# Fitting an antibody to the helix and strand of an OmpR/PhoB-type domain

The surface covered by this antibody joined a short strand and its adjoining loop to the exposed face of a helix. It was rich in arginine, with a tyrosine, some asparagines and a few aliphatic side chains among the positive charges. It belonged to the target, an OmpR/PhoB-type domain-containing protein from Vibrionales.

Target sequence: MNHTIDFSGLLIDTNSRTITNQQGNRIALRPQVLSVLCLLVENIGKPITKEHIIDVCWDGELSSPHALANVIYNLRNVFARLRTPHIQILTVTKFGYALSIKEGVLV

The binder was an antibody Fv, made of the variable domains of a heavy chain (HC) and a light chain (LC).

Starting design: VH: QVQLVQSGAEVKKPGASVKVSCKASGYTFDYDFLNWMRQAPGQGLEWMGWIQEVSGSTTYADKFQGRVTFTLDTSISTAYMELSRLRSDDTAVYYCARTDGDVWLLAYWGQGTLVTVSS VL: DVVMTQSPLSLPVTLGQPASISCRSSQSLLLDEDYTRLHWYLQKPGQSPQLLIYLASKRFSGVPDRFSGSGSGTDFTLKISRVEAEDVGVYYCMQNLHEPLTFGQGTKLEIK

Predicted structure:
């Protein structure tokens, strides 16, 4: 099993459930937040339907009506706190979400 | 219910350090953040940074980088803010505040700790 | 840093009359299409700040419905429909989208 995921300068450790930037800033993620993040990272650049995210991360049924939106909001805050403006979660209206990375952005 | 109780007022000389405690009750440290703010007399609020309760991870505002340290003692549910090389313009009320929910609202505030720096 | 600019800075109000406070941010506070990271606090005399309004327009638990918030992007307003004596204090807008987190200068509401 892969215990670490490296994408666009961020390191996800699935054992400690943390995400770390290159400056060493590290945030622990709730299990549900990590689950959605991993699914989006596996599909970088590709829109994922809300139903698919719910199927994979909630076994088909949300714990509350806004649970997915709250996780997406949490992830957007995580990227803001880690100072990674090249990484965005895009809302695809009436469809779902996509993790987008702007490659070639100068630092 | 969430409650944050801070240590008492302190008077310091320039060049000294101060360590303010923030004891949490009514919840268990989790994925939320304890933030530190200060408010100089008659002035507005200034964010100093945060520490994540479950991991001990910190971020400091650039203005305080190199002078401030946040720590936790999970065995007594207490957070600490230490500010070094104090100057007279560090005179302020220092607040701890805990986030609430997915949007990380600063919903629960300690009562504040007055730190006076005078020669 | 995101600069939060409040207006007015001093607000004398007659009891029972409406009050309005504006807040402008130097950058957009939209995280996504539905979430605006602008919040309002009241600091009563001698007290720590207390949360009133979050996400521009949502009242925090226990906040009376005479308080309302509106706006998006960079321009925001807090309204009190009928000012009561207990509403005296300093009102702050705050953003938690961009680090450092920043507060407006404060608006001191007083009963005249």
């Amino acid at each position: 099993m892969n215990h670490t995921i490296d994408f666009s300068g961020l390191l996800i450790d699935t054992n400690s459930r943390t995400i770390t930037n290159q400056q060493g800033n590290r945030i622990a993620l709730r299990p549900q937040v990590l689950s959605v993040l991993c699914l989006l990272v596996e599909n970088i650049g590709k829109p994922i339907t809300k139903e698919h995210i719910i199927d994979v991360c909630w076994d088909g049924e949300l714990s509350s009506p806004h649970a997915l939106a709250n996780v997406i909001y949490n992830l957007r805050n995580v990227f803001a706190r880690l100072r990674t403006p090249h990484i965005q979660i895009l809302t695809v209206t009436k469809f779902g979400y996509a993790l987008s990375i702007k490659e070639g952005v100068l630092v | 219910q969430v409650q944050l109780v801070q240590s008492g007022a302190e008077v310091k000389k320039p060049g000294a350090s101060v360590k303010v405690s923030c004891k949490a009750s009514g919840y268990t440290f989790d994925y939320d953040f304890l933030n530190w703010m200060r408010q100089a007399p008659g002035q507005g609020l200034e964010w100093m940074g945060w520490i994540q309760e479950v991991s001990g991870s910190t971020t400091y505002a650039d203005k305080f980088q190199g002078r401030v340290t946040f720590t936790l003692d999970t065995s007594i549910s207490t957070a600490y803010m230490e500010l070094s090389r104090l100057r007279s313009d560090d005179t302020a009320v220092y607040y701890c505040a805990r986030t609430d929910g997915d949007v990380w609202l600063l919903a629960y505030w300690g009562q504040g700790t007055l730190v006076t720096v005078s020669s | 840093d995101v600069v939060m600019t409040q207006s007015p800075l001093s607000l004398p109000v007659t009891l029972g009359q409406p009050a309005s406070i504006s807040c402008r941010s130097s950058q957009s506070l939209l995280l996504d299409e539905d979430y605006t990271r602008l919040h309002w606090y009241l600091q009563k005399p001698g007290q720590s700040p207390q949360l009133l309004i979050y996400l521009a327009s949502k009242r925090f638990s226990g906040v009376p419905d005479r308080f309302s918030g509106s706006g998006s992007g960079t321009d925001f307003t807090l309204k009190i429909s009928r000012v009561e004596a207990e509403d005296v204090g300093v009102y702050y807008c705050m953003q938690n989208l961009h680090e450092p987190l920043t507060f407006g200068q404060g608006t001191k509401l007083e009963i005249k």

Binder residues carry an HC or LC label, and unlabelled residues belong to the target. Numbering runs sequentially along each chain rather than following an antibody scheme. Each round tried one swap on the running best. All structures and binding effects were computed, not measured.

## Round 1: LC Y35H

Predicted affinity improved with LC Y35H. This position in CDR-L1, the first binding loop of the light chain, rested against the target's Y73 before and after the swap. Histidine kept a flat ring there while being smaller and more polar, which may have suited the space better.

The contacts did not explain the gain, and the other change looked unhelpful: LC R37 now sat near the similarly charged R81. LC Y35H was carried forward as the running best.

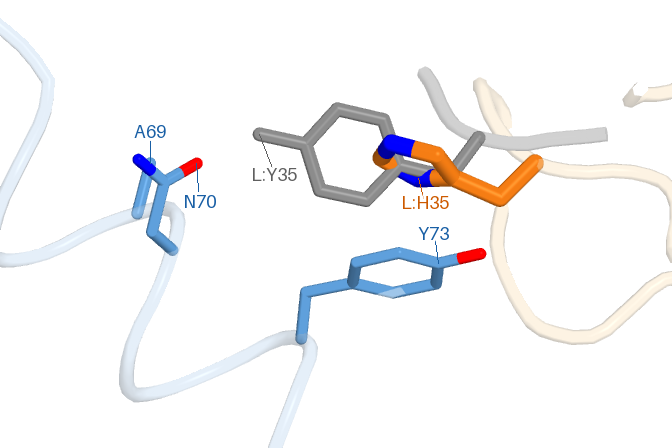
LC Y35H, with the old side chain in gray, the new one in orange, and target residues A69, N70 and Y73 in blue. The close-ups each come from a single predicted structure, whose polar contacts are dashed; a bond that most other predictions lack is treated as absent in the text.

## Round 2: LC D32Y

Compared with the running best, LC D32Y produced roughly equivalent predicted binding. The CDR-L1 aspartate had lain against R76 and formed a salt bridge with it. Tyrosine gave up the charge pairing, stayed against R76 and reached Q88 and I89, while LC L31 lost touch with Y73. The added surface may have repaid the lost salt bridge, but the swap was not kept.

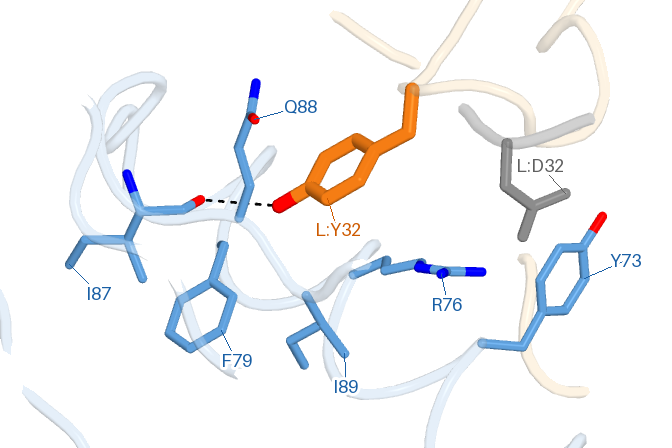
LC D32Y among target residues including Y73, R76, Q88 and I89.

## Round 3: LC L31Q

In the modelled complex, the LC L31Q variant bound less favorably than the running best. Both leucine and glutamine at this CDR-L1 position lay against Y73 and R76, so the difference may have been in the quality of the contact. A tyrosine ring and the hydrocarbon stem of an arginine make good neighbours for leucine, whereas a polar amide pays a price for leaving water.

New contacts elsewhere, including a salt bridge from HC D32 to R30, did not rescue the variant. The leucine stayed.

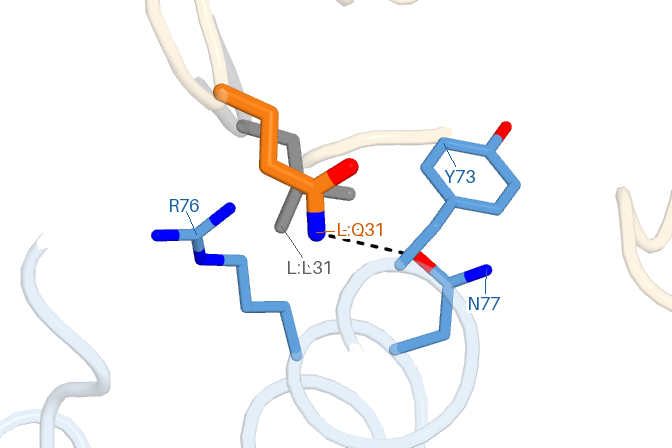
LC L31Q beside target residues Y73, R76 and N77.

## Round 4: LC L55I

For predicted binding to the target, LC L55I was inconsequential. The CDR-L2 leucine only grazed Y73, and isoleucine did the same. Moving a branch point at such a marginal contact probably changed little. The salt bridge between HC D32 and R30 appeared here too, without evident benefit, and the running best stood.

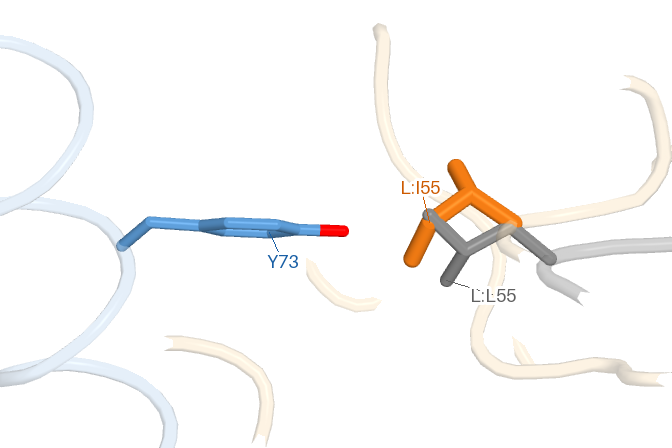
LC L55I with target residue Y73.

## Round 5: LC L97N

LC L97N seemed to hurt binding in the predictions. This CDR-L3 leucine had brushed A80, while the asparagine brushed Y73 in a complex where the antibody had shifted. In CDR-H3, HC V103 moved from Y73 to N70, HC W104 left V78, and HC D102 lost a backbone hydrogen bond to N77.

So faint a direct contact was unlikely to be the whole story. The leucine may instead have helped hold the loops in position, and it was retained.

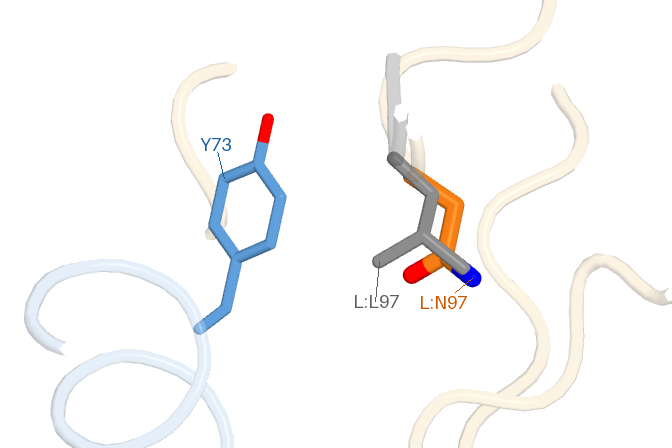
LC L97N near target residue Y73, with the old binder laid onto the new pose.

## Round 6: LC L101K

Variant LC L101K behaved as a severely compromised binder in the calculations. The leucine, also in CDR-L3, had made only glancing contact with R81, and lysine found no stable partner on the target. The antibody shifted again, with HC V103 coming off Y73 and HC W104 trading V78 for Y73 and N74.

This end of CDR-L3 commonly lies where the two antibody chains meet. A charge there could have disturbed their packing, and a positive one would also have been unwelcome near R81. The swap was dropped.

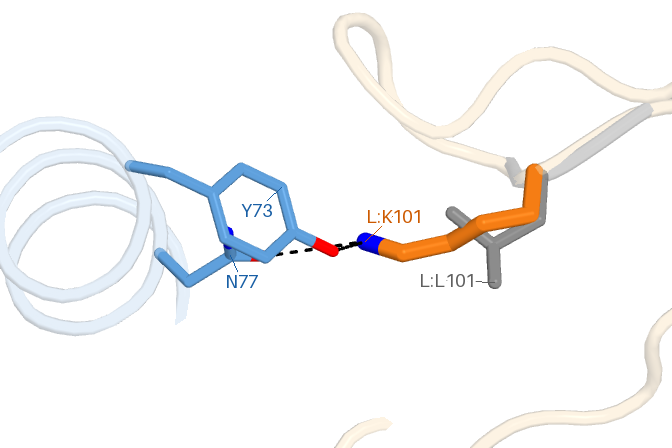
LC L101K with target residues Y73 and N77, the old binder superimposed on the new pose.

## Round 7: HC V103F

Predicted affinity was essentially unaltered by HC V103F. Valine at this CDR-H3 position leaned on Y73, and the larger phenylalanine did so too without reaching another partner. Elsewhere, HC D30 gained a salt bridge to R30. The site apparently had room for a ring but no particular use for one, so valine remained.

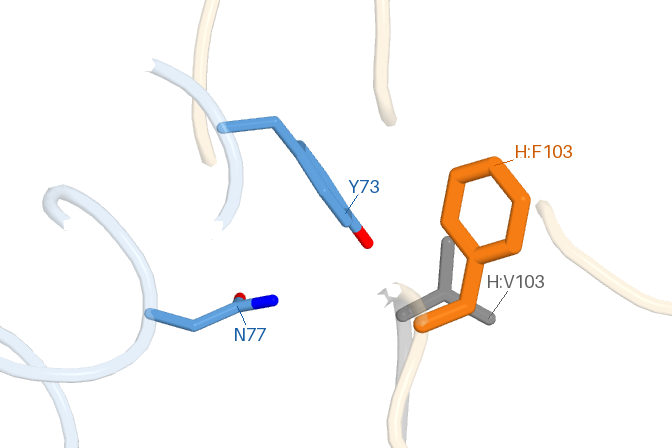
HC V103F next to target residues Y73 and N77.

## Round 8: LC E99Y

Set against the running best, LC E99Y produced looser predicted binding. The CDR-L3 glutamate had lain alongside R81, and tyrosine kept that contact, so no lost partner accounted for the result.

Charge offered a plausible reason. The glutamate had formed salt bridges with R81 and R83 in the starting design, and although these were absent from the running best, an acid could still have attracted those arginines at longer range. The glutamate was kept.

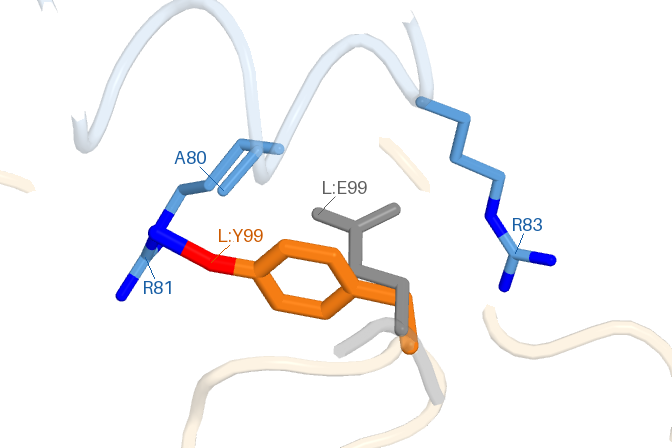
LC E99Y with target residues A80, R81 and R83.

## Round 9: LC D32F

In the computed complex, the LC D32F variant bound far less favorably than the running best. The aspartate's salt bridge to R76 disappeared, and phenylalanine settled against Y73 and R76.

Losing the charge could not explain everything, because tyrosine had been tolerated here in round 2. The two rings differ only by a hydroxyl, yet tyrosine had reached Q88 and I89 and phenylalanine did not. Perhaps the position needed some polarity, or those extra contacts to replace the salt bridge. LC D32 stayed in place.

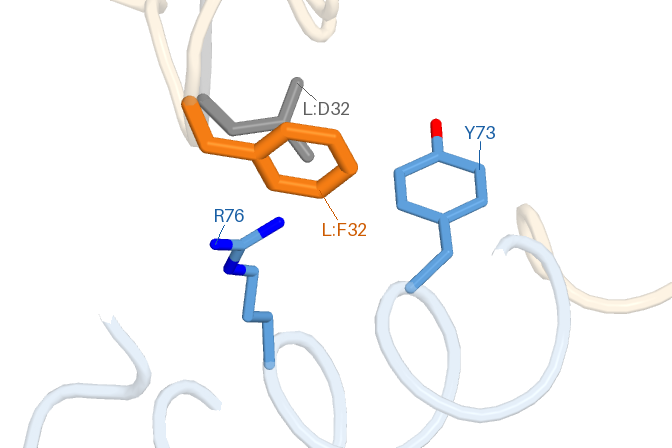
LC D32F beside target residues Y73 and R76.

## Round 10: LC R37Q

For binding to the target, LC R37Q was predicted to be beneficial. The CDR-L1 arginine had hydrogen-bonded to N77, but it also held a positive charge close to R81. Neutral glutamine preserved the bond to N77 and added one to Y73, so the gain probably came from relieving repulsion while still satisfying polar partners.

The heavy chain adjusted as well. HC V103 gained a backbone hydrogen bond to Y73, HC W104 met N74 and HC D30 paired with R30, while HC D102 lost its backbone bond to N77. LC R37Q joined LC Y35H in the running best.

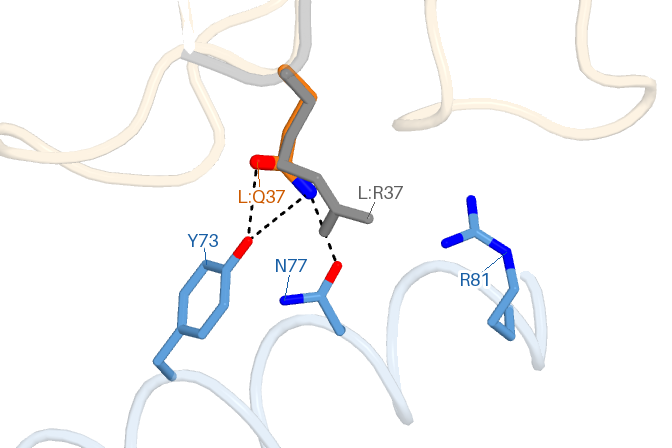
LC R37Q among target residues Y73, N77 and R81.

## Round 11: HC G101D

HC G101D seemed not to matter for predicted binding. Neither glycine nor aspartate at this CDR-H3 position made lasting contact with the target, although HC W104 picked up a hydrogen bond to N74. Even on an arginine-rich surface, an extra acid apparently offered little without a partner in reach. The swap was left behind.

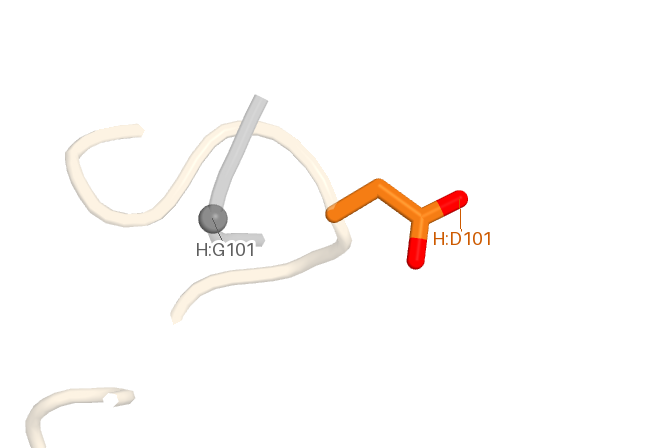
HC G101D, with no target residue close enough to be drawn.

## Round 12: HC S57G

Variant HC S57G behaved as an improved binder in the predictions. The CDR-H2 serine had rested on R26 and hydrogen-bonded to both its backbone and its side chain. Glycine gave that up and only skimmed R26. Its neighbours gained, however: HC W50 closed onto I27 and R81, and HC Q52 also met I27.

Exposed hydrogen bonds often earn little, since water can supply them too. Removing the side chain, or allowing a backbone shape that favors glycine, may have let the loop sit more snugly on the target's strand. HC S57G was added to the running best.

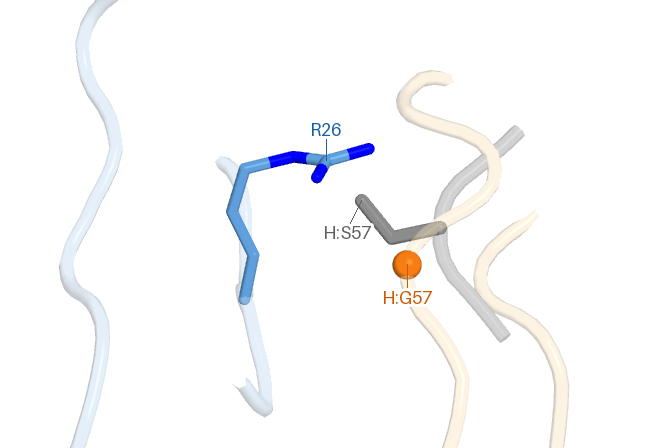
HC S57G next to target residue R26.

## Round 13: HC D102H

Computed affinity stayed about the same with HC D102H. This CDR-H3 aspartate had formed a salt bridge with R30 in the starting design, but by now it merely brushed Y73. Histidine made no consistent contact at all. There was probably little left to lose at this position, and the running best was unchanged.

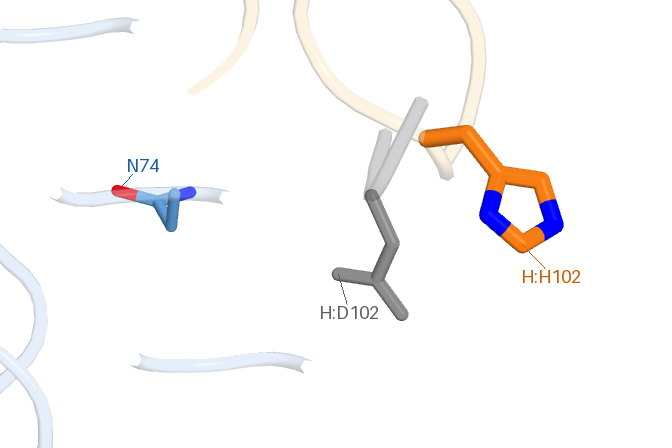
HC D102H with target residue N74.

## Round 14: HC F33Y

Relative to the running best, HC F33Y gave comparable predicted binding. Either ring at this CDR-H1 position rested on I27, and the added hydroxyl found no hydrogen bond to the target. HC V103 gained contact with Y73, while HC W104 drew away from N74 and V78 and LC L97 lost a backbone hydrogen bond to R81. These changes may have been minor or may have offset each other. Phenylalanine stayed.

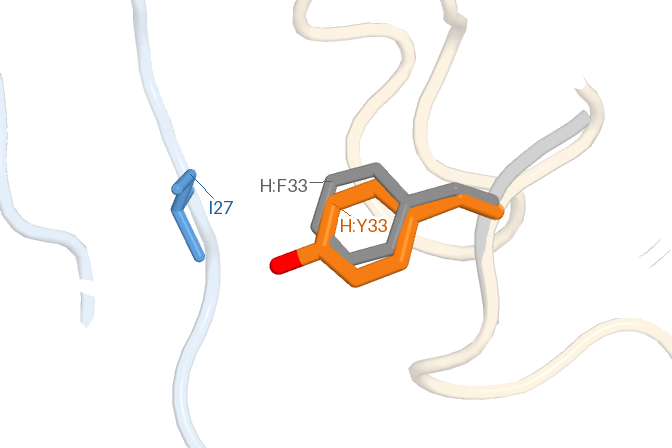
HC F33Y beside target residue I27.

## Round 15: LC E33D

For modelled binding, LC E33D made no real difference. The CDR-L1 glutamate had just reached T91, and the shorter aspartate kept the charge but lost that fleeting touch. The position appeared to lie at the rim of the interface, where side-chain length counted for little. The swap was not adopted.

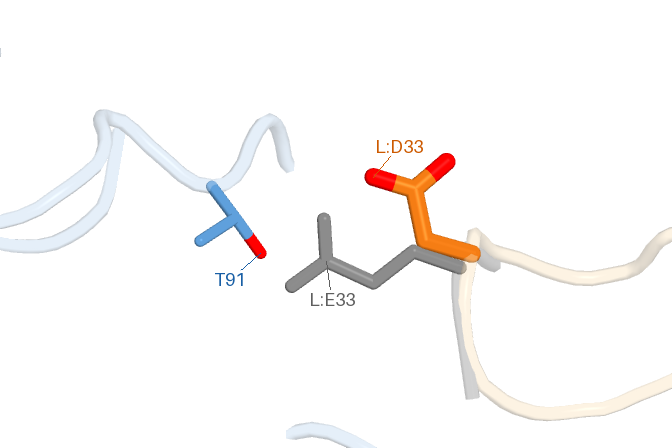
LC E33D with target residue T91.

## Round 16: LC L55I

In the modelled complex, the LC L55I variant bound about as favorably as the running best. This repeated the swap from round 4 in a design that had since acquired LC R37Q and HC S57G. Both isomers again made only light contact with Y73, suggesting that those changes had not given the position a larger role. Leucine was retained.

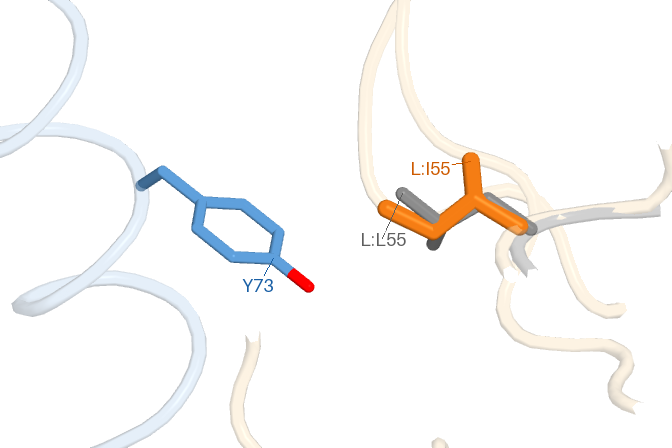
LC L55I alongside target residue Y73.

## Round 17: HC Y31G

HC Y31G appeared to weaken predicted binding. The CDR-H1 tyrosine had spread across A28, L29 and R30, where the target's strand runs into a loop, and glycine held none of them. Unlike the glycine in round 12, this one brought no new contacts from its neighbours, so the lost packing was the likely cause. The tyrosine stayed.

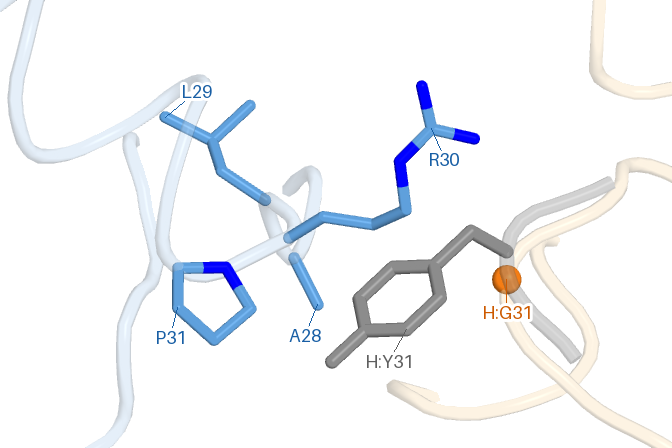
HC Y31G with target residues A28, L29, R30 and P31.

## The final design

The best design overall carried LC Y35H, LC R37Q and HC S57G, and it was predicted to bind far better than the starting antibody.

Final design: VH: QVQLVQSGAEVKKPGASVKVSCKASGYTFDYDFLNWMRQAPGQGLEWMGWIQEVSGGTTYADKFQGRVTFTLDTSISTAYMELSRLRSDDTAVYYCARTDGDVWLLAYWGQGTLVTVSS VL: DVVMTQSPLSLPVTLGQPASISCRSSQSLLLDEDHTQLHWYLQKPGQSPQLLIYLASKRFSGVPDRFSGSGSGTDFTLKISRVEAEDVGVYYCMQNLHEPLTFGQGTKLEIK

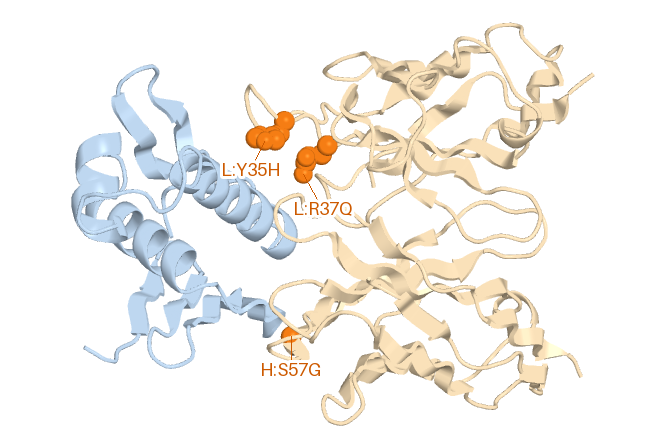
The whole final complex, with the target in pale blue, the binder in pale orange and the side chains that differ from the start as orange spheres.

Its interface was modelled with confidence. CDR-H1 and CDR-H2 covered the strand, with HC Q52, HC S55, HC T58 and HC T59 supplying hydrogen bonds along the stretch from N25 to A28. CDR-H3 and the light chain held the helix, where the backbone of HC V103 bonded to Y73 and those of LC N96 and LC L97 bonded to R81.

## What this target wants from a binder

Along the strand, the predictions favored broad, close packing. That meant a large side chain such as tyrosine at HC 31 over A28 to R30, either phenylalanine or tyrosine at HC 33 against I27, and glycine at HC 57, which seemed to let HC W50 and HC Q52 close in. HC W50 on I27 and R81, and HC W104 across N74, N77, V78 and R81, looked central, though neither was ever swapped.

On the helix, they favored leucine over glutamine at LC 31 against Y73 and R76, histidine over tyrosine at LC 35, and a neutral hydrogen-bonding side chain at LC 37. Acids were best placed directly opposite arginines, with LC D32 facing R76 and LC E99 facing R81 and R83. Tyrosine was a workable substitute at LC 32, but not at LC 99.

The predictions argued against positive charge near R81, phenylalanine at LC 32 and stripping the side chain from HC 31. They also disfavored the polar replacements tried for LC L97 and LC L101. Those leucines hardly met the target, yet swapping either one shifted the antibody, so a residue with little direct contact was not always free to change.